# Interface mutations in a helical minibinder against RfbM

The surface covered by this binder is a mixed one: a strand face where greasy side chains sit among glutamines, bordered by loops that offer glycines, a histidine, a lysine and a glutamate. It belongs to mannose-1-phosphate guanylyltransferase RfbM from Planctomycetota, and the sequence used may be only one domain of that protein. The binder is a 63-residue minibinder that meets it with two helices. Every structure and every binding outcome described here was computed, not measured, so whether any of these designs really binds is unknown.

Target sequence: MKVQHFEQSAANAVHMEGATGCQVRQLINDKDGAPNFAMRQFEVAPGGHTPKHHHPYEHEVYVIAGNGVVLEGDQPREIKAGDVVYVAPDEVHQFQNVGASPLKFLCLVPNAANNAQFVAKPECAE

Starting design: SNMTLREIYRLWLRMYDASMAEIRRMRASGRASEADIRRFKRWYERVNAAIWRRWRALRAAQQ

Folding the sequences together gives this model.
């Protein structure tokens, strides 16, 4: 059994092209013996955003704190603490912090996808 | 002019897409240094911050 405060998991900068002001904490994953899902916590600084991208796996997202927008097609969808977001496989998505405080969310993906996410292709890459 | 929140967001999307395309072009040319790319990214970050300041100001004025 693993019980720890999330701050004990290191916050690492997201060094993907098209990301600004993003950090990720690996909270629970296959290194803990979890066989199916990786739980990560993202923090996006004010004015920050994730890359605009897609990949062959889903995201399940729970917004912990702050305000932002998520890209749906070419439309912004406003999100706030307590909202949930499902991103289908291959759906183009991008999260932006349009507020003045940190945007924090949990993001769950299949374990296999967790290792591949930091090499995910940009929307226009082959 | 009186841009809507949606119009500001779409402006940002065009700026983002154009910026990513420019970075790809710079890398593909073989003539851009890493310092050139870092300089472009710093410019992008300034423009990004300015657009979101405008978005936040308009959002606050509508509340």
């Amino acid at each position: 059994m693993k019980v720890q405060h999330f701050e004990q998991s290191a916050a690492n900068a997201v060094h993907m092209e098209g990301a600004t002001g993003c950090q990720v904490r690996q909270l629970i994953n296959d290194k803990d013996g979890a066989p199916n899902f990786a739980m990560r916590q993202f923090e996006v600084a004010p004015g920050g955003h994730t890359p605009k991208h897609h990949h062959p796996y889903e995201h399940e997202v729970y917004v912990i704190a702050g305000n932002g927008v998520v890209l749906e097609g070419d439309q912004p969808r406003e999100i706030k603490a307590g909202d949930v977001v499902y991103v289908a496989p291959d759906e183009v998505h991008q999260f932006q912090n349009v507020g003045a405080s940190p945007l924090k969310f949990l993001c769950l993906v299949p374990n296999a996808a967790n290792n591949a996410q930091f090499v995910a292709k940009p929307e226009c890459a082959e | 002019s009186n841009m809507t929140l949606r119009e500001i967001y779409r402006l940002w999307l065009r700026m983002y897409d154009a910026s990513m395309a420019e970075i790809r072009r710079m890398r593909a040319s073989g003539r851009a240094s890493e310092a050139d790319i870092r300089r472009f990214k710093r410019w992008y970050e300034r423009v990004n911050a300015a657009i979101w300041r405008r978005w936040r100001a308009l959002r606050a004025a509508q509340q």

In the starting model, helix 1 of the binder crossed the strands. Its Tyr9 lay over the target's Val69, Leu71, Gln75, Pro76 and Gln96, its Trp12 over His49, Gln94 and Gln96, and its Tyr16 reached the loop at Lys52. Helix 2 placed Tyr44 and Asn48 by the loop at Gly47 and His49, and Trp52, Trp55 and Arg56 near Val98. Charge pairs joined binder Arg27 and Lys41 to the target's Glu17, Asp17 to Lys52, and Arg59 to Glu78. This design was the first baseline; each mutant below was compared with the baseline of its moment.

1. The first mutation was R56F, on helix 2. Arg56 had packed against the target's Val98 and Gly99. Predicted binding was essentially unchanged, and the baseline kept its arginine. Phe56 still rested on Gly99 but no longer on Val98, while the binder's Tyr16 gained an H-bond to the backbone of Gly18. Perhaps the phenylalanine's bulk made up for the lost arginine, which would suggest that a positive charge was not essential here.

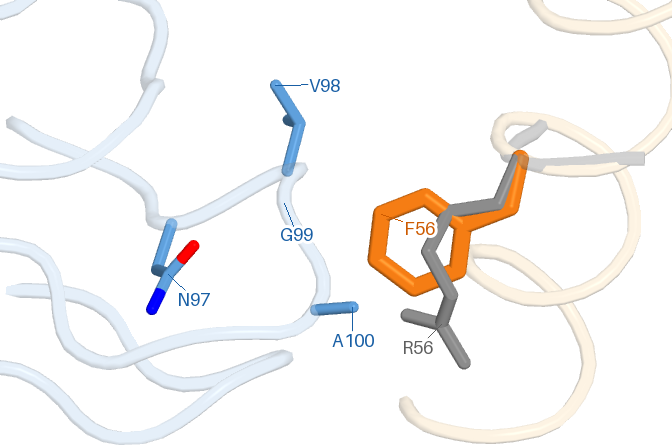
Close-up of R56F near the target's Val98 and Gly99, with the old side chain gray, the new one orange and the target's residues blue. These views use one predicted model apiece and draw its polar contacts as dashes; the text goes by what most predictions agree on, which may be fewer bonds.

2. Next came Y16T, on helix 1. Tyr16 had packed on the target's Gly18, His49 and Lys52 and made an H-bond to the backbone of Lys52. The mutant was inferior by the score, so Tyr16 stayed. The model gave no reliable placement for Thr16, so its contacts cannot be read. A likely reason is size: threonine keeps a hydroxyl but has no aromatic ring to cover this loop.

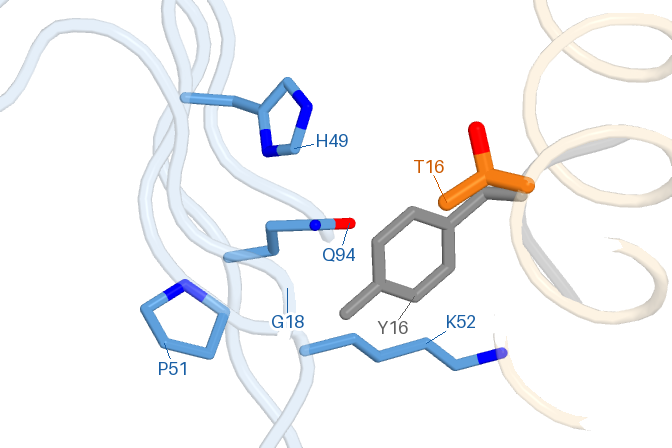
Close-up of Y16T, laid onto the earlier design's pose, beside the target's Gly18, His49 and Lys52.

3. The double mutant Y16W/R56A changed both helices at once. Tyr16 had the loop contacts just described, and Arg56 lay on the target's Val98 and Gly99. The pair was expected to hurt binding, and neither mutation was kept. Neither new side chain was placed with confidence. Tryptophan retains an aromatic surface but lacks tyrosine's hydroxyl, and alanine is much smaller than arginine; either could have contributed, and this mutant cannot separate them.

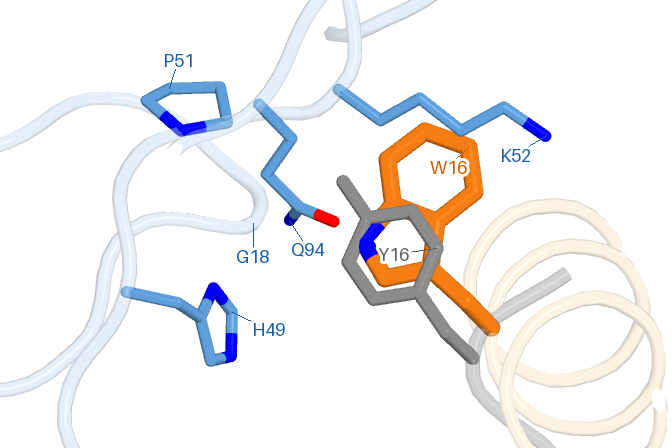
Close-up of Y16W near the target's Gly18, His49 and Lys52.

4. Y16F tested the same position with the smallest possible change, removing only the hydroxyl from the tyrosine that touched the target's Gly18, His49 and Lys52. Predicted binding was reduced, and the baseline again kept Tyr16. The pose of Phe16 was uncertain. Still, since the ring remained and the hydroxyl did not, the likeliest loss was the H-bond to the backbone of Lys52.

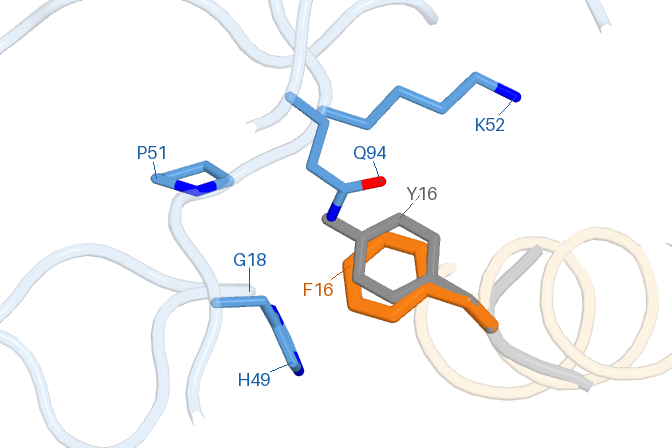
Close-up of Y16F, laid onto the earlier design's pose, by the target's His49 and Lys52.

5. I23L exchanged one greasy side chain for another on helix 1, where Ile23 had leaned on the target's Glu17. By the score the two were level, and isoleucine stayed in the baseline. Leu23 had no dependable placement. The result fits the close similarity of the two side chains in size and polarity.

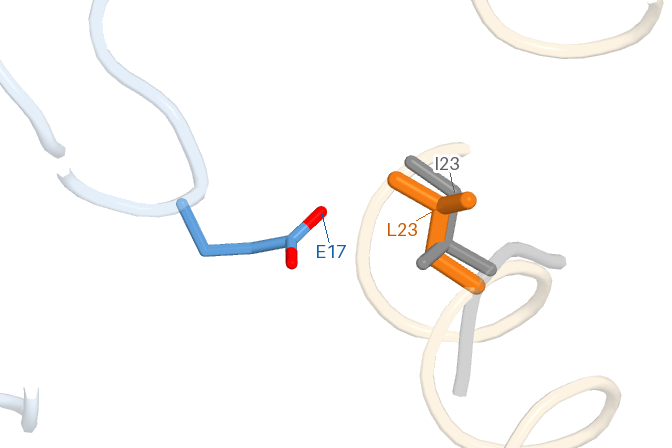
Close-up of I23L beside the target's Glu17.

6. W52M replaced a large aromatic residue of helix 2 that had covered the target's Gln96 and Val98. The mutant was inferior to the baseline, which retained Trp52. Where Met52 would sit was unclear in the model. Methionine is also greasy, but it is narrower and not aromatic, so it probably covered less of this patch.

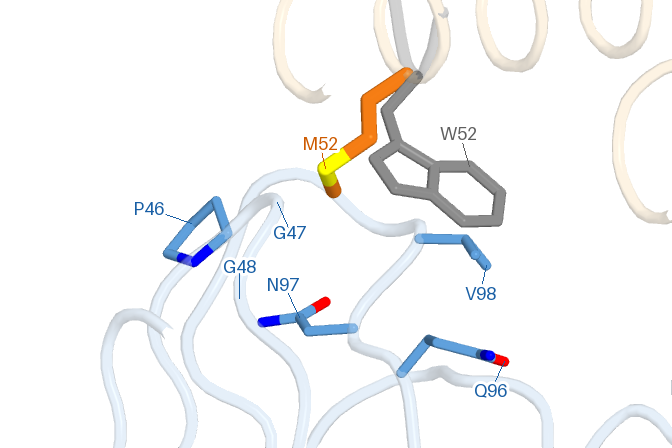
Close-up of W52M, laid onto the earlier design's pose, near the target's Gln96 and Val98.

7. Y44H/E45T changed two neighbors on helix 2. Tyr44 had packed on the target's His49 and H-bonded to it, while Glu45 made only marginal contact with Thr20. Predicted binding improved, and both mutations entered the baseline. His44 kept the H-bond to His49 and now packed on Thr20; Thr45 packed on Gly47. Nearby, binder Lys41 gained an H-bond to the backbone of Ala19, Asn48 packed on Gly47, and Arg56 H-bonded to the backbone of Val98. There were costs: Tyr9 left Val69, Leu13 left Leu71, and the Asp17–Lys52 salt bridge was lost. Smaller side chains may suit this loop better, but the two mutations were not separated.

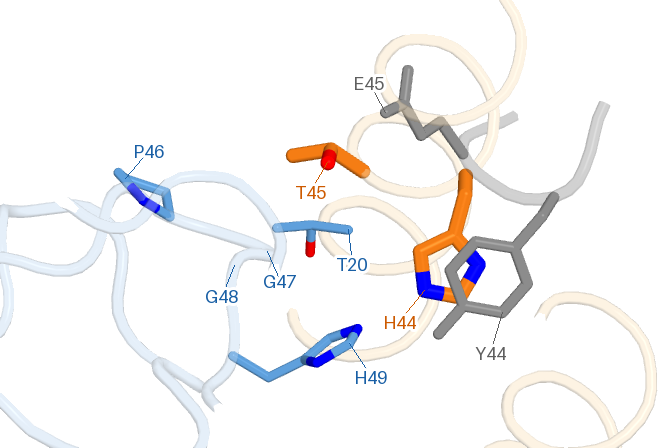
Close-up of Y44H/E45T beside the target's Thr20, Gly47 and His49.

8. T45E/W55Y put glutamate back at position 45 and trimmed an aromatic residue further along helix 2. In the new baseline, Thr45 touched the target's Gly47, and Trp55 covered Val69, Glu78 and Val98. The double mutant was expected to hurt, and neither mutation was carried forward. Both new side chains lacked a trustworthy pose. Losing the threonine, shrinking the tryptophan, or both could be responsible.

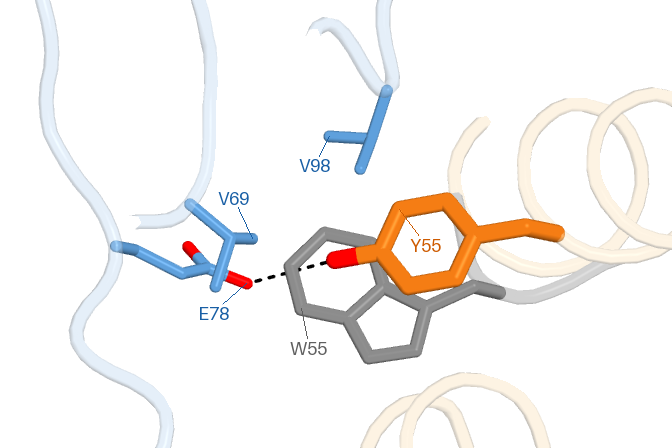
Close-up of W55Y near the target's Val69, Glu78 and Val98.

9. W12Y exchanged one aromatic for another at the middle of helix 1, where Trp12 had packed on the target's His49, Gln94 and Gln96. The mutant was far superior by the score, and Tyr12 joined the baseline. It still packed on His49 and Gln96 and now H-bonded to Gln94. Elsewhere, binder Tyr9 regained Val69 and an H-bond to Gln96, and Ile23 again met Glu17, though His44 lost its packing on Thr20. Tyrosine's hydroxyl probably suited this glutamine-rich patch better than tryptophan's larger surface.

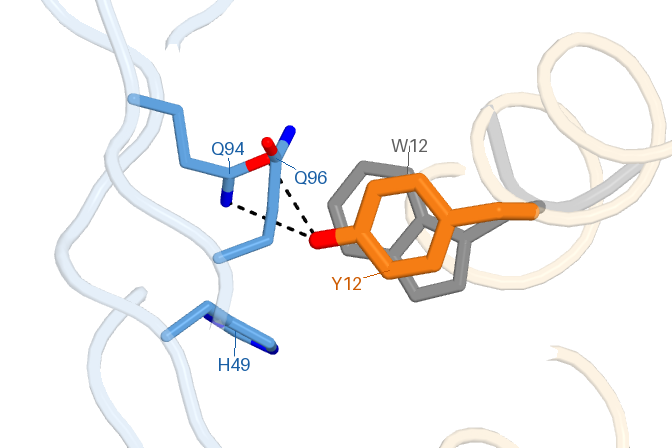
Close-up of W12Y with the target's His49, Gln94 and Gln96.

10. R27E/R56N altered two arginines. Arg27 had packed on the target's Glu17 and formed a salt bridge with it; Arg56 had H-bonded to the backbones of Val98 and Gly99 and packed on Gly99 and Ala100. Predicted binding was greatly reduced, and both arginines remained. Glu27 kept no lasting contact with the target, whereas Asn56 held its H-bond to the backbone of Val98. Binder Arg24 formed a new salt bridge with Glu17, but Tyr9, Ile23 and Lys41 each lost a contact. Placing a negative charge where Arg27 had paired with Glu17 is a plausible cause, though this mutant alone could not prove it.

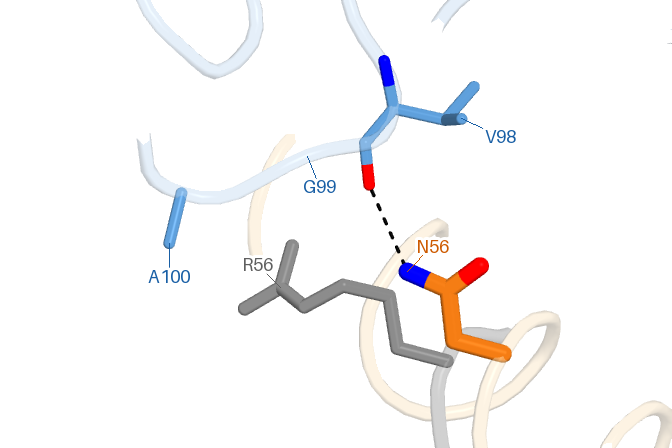
Close-up of R56N near the target's Val98, Gly99 and Ala100.

11. I23T returned to the helix 1 position whose isoleucine packed on the target's Glu17. It proved far inferior by the score, and Ile23 was retained. Thr23 had no clear pose. Threonine is smaller and more polar than isoleucine or leucine, which may matter, but a single contact with Glu17 does not explain so large a drop.

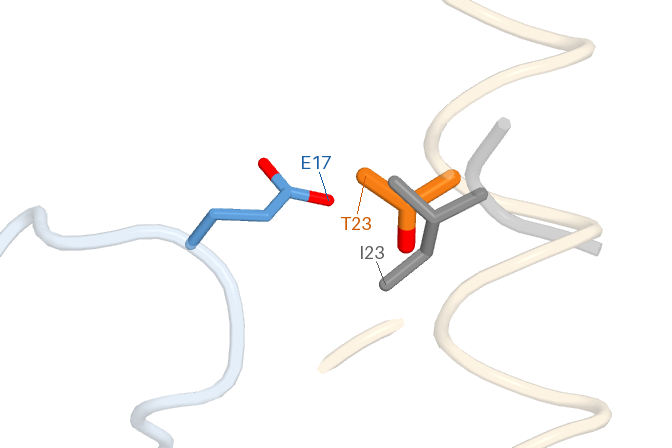
Close-up of I23T beside the target's Glu17.

12. Y16Q tried a polar, non-aromatic side chain in place of the tyrosine that packed on the target's His49 and Lys52 and H-bonded to the backbone of Lys52. Predicted binding fell sharply, so the baseline did not change. Gln16 packed on His49 and H-bonded to Gln94, but its Lys52 contacts were gone. Binder Tyr12 also lost His49 and its H-bond to Gln94, and Arg27 lost its salt bridge with Glu17 as Arg24 gained one. Gln16 seems to have taken over a partner Tyr12 was already using.

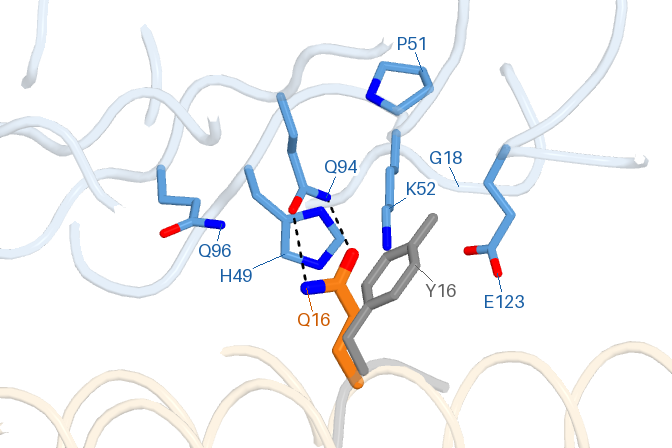
Close-up of Y16Q with the target's His49, Lys52 and Gln94.

13. R56N was now made alone. Arg56 had H-bonded to the backbones of the target's Val98 and Gly99 and packed on Gly99 and Ala100. Predicted binding improved, and Asn56 entered the baseline. It kept the H-bond to the backbone of Val98 and gave up the rest. Binder Tyr16 gained Gln94, and Arg24 replaced Arg27 as the salt-bridge partner of Glu17, while Tyr12 lost His49 and Ile23 lost Glu17. A shorter, uncharged polar side chain seems sufficient here. Because the same baseline had fared far worse with R27E added, that mutation was probably the harmful half of the earlier pair.

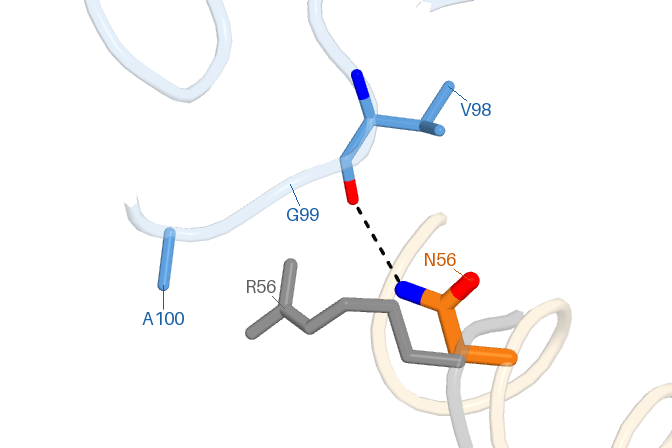
Close-up of R56N as a single mutation, near the target's Val98, Gly99 and Ala100.

14. Y12W restored the original tryptophan in the updated baseline, where Tyr12 H-bonded to the target's Gln94 and packed on Gln96. The mutant was far inferior, and tyrosine stayed. Trp12 packed on His49 and Gln96 but lost the H-bond to Gln94. Binder Arg6 also lost Gln75, and Tyr9 no longer packed on Val69 or Gln96, despite new H-bonds from Lys41 and Thr45. This agrees with the earlier inference that the hydroxyl matters at position 12.

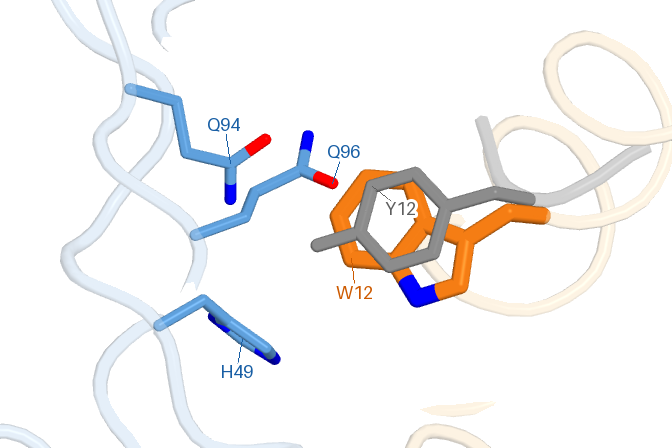
Close-up of Y12W beside the target's His49, Gln94 and Gln96.

15. R6T shortened a residue near the start of helix 1 whose one contact was an H-bond to the target's Gln75. The score barely distinguished the mutant from the baseline, which kept Arg6. Thr6 made no lasting contact with the target, so that H-bond probably contributed little.

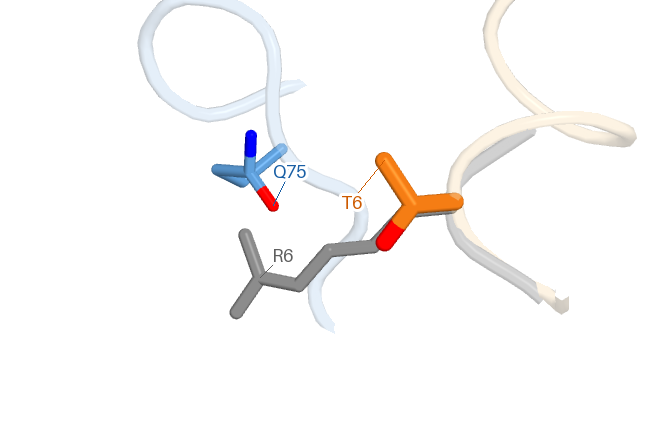
Close-up of R6T near the target's Gln75.

16. N56D swapped an amide for a carboxylate of nearly the same size, at the position where Asn56 H-bonded to the backbone of the target's Val98. Predicted binding was greatly reduced, and Asn56 was kept. Asp56 had no settled pose. With size almost constant, the added negative charge is the likeliest reason.

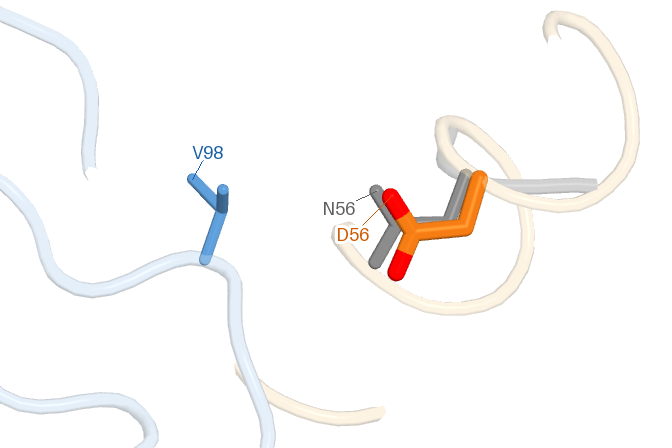
Close-up of N56D, laid onto the earlier design's pose, beside the target's Val98.

17. R6K/Y9F combined two helix 1 mutations. Arg6 had H-bonded to the target's Gln75; Tyr9 had packed on Val69, Leu71, Gln75, Pro76 and Gln96 and H-bonded to Gln96. The pair was inferior by the score, and neither mutation was adopted. Lys6 made no lasting contact. Phe9 kept most of the packing and added Asp74, but lost Gln96 altogether, and the binder's Asp17 lost its salt bridge with Lys52. Since R6T had changed little, the missing Tyr9 hydroxyl is the likelier cause, though not an isolated one.

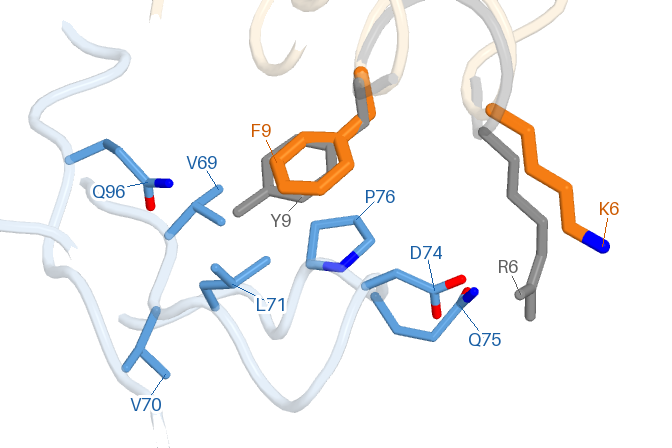
Close-up of Y9F and R6K near the target's Leu71, Gln75, Pro76 and Gln96.

The best design overall was therefore the baseline left after R56N, carrying W12Y, Y44H, E45T and R56N. Its predicted binding was far better than the starting design's.

Final design: SNMTLREIYRLYLRMYDASMAEIRRMRASGRASEADIRRFKRWHTRVNAAIWRRWNALRAAQQ

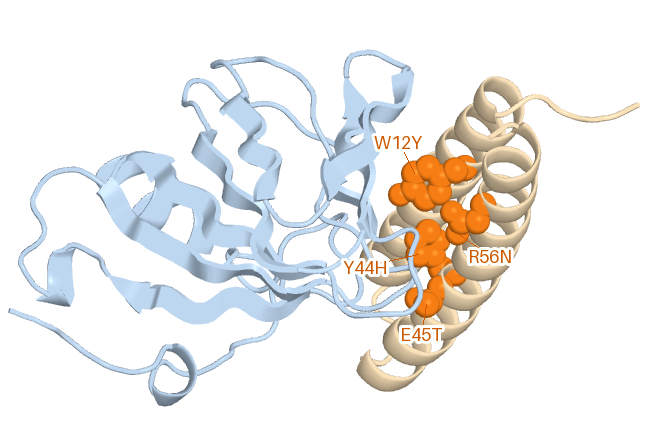
The whole final complex, with the target pale blue, the binder pale orange and the side chains that differ from the start shown as orange spheres.

## What this target wants from a binder

The predictions favor tyrosines along helix 1, where an aromatic ring can cover the strands while a hydroxyl serves their polar groups. Position 12 gives the clearest case: tyrosine outscored tryptophan in two different baselines. Position 16 also calls for tyrosine, since threonine, phenylalanine and glutamine each scored worse, as did tryptophan when paired with R56A. Tyrosine is probably best at position 9 too, although its only test included a change at Arg6. Position 6 itself tolerated threonine.

On helix 2, a broad aromatic is favored at position 52, facing the target's Gln96 and Val98, and probably at position 55, where the evidence came from a double mutant. Histidine and threonine at 44 and 45 suited the loop around Thr20, Gly47 and His49 as a pair; their separate contributions remain unknown. Position 56 favored a neutral polar asparagine over arginine, and aspartate should be avoided there.

At position 23, isoleucine and leucine scored alike, but threonine did not suffice. Near the target's Glu17, positive side chains make sense and a glutamate at position 27 is best avoided, with the caution that it was tested only alongside R56N. The pairing of Arg59 with Glu78 persisted in the final model but was never tested by mutation.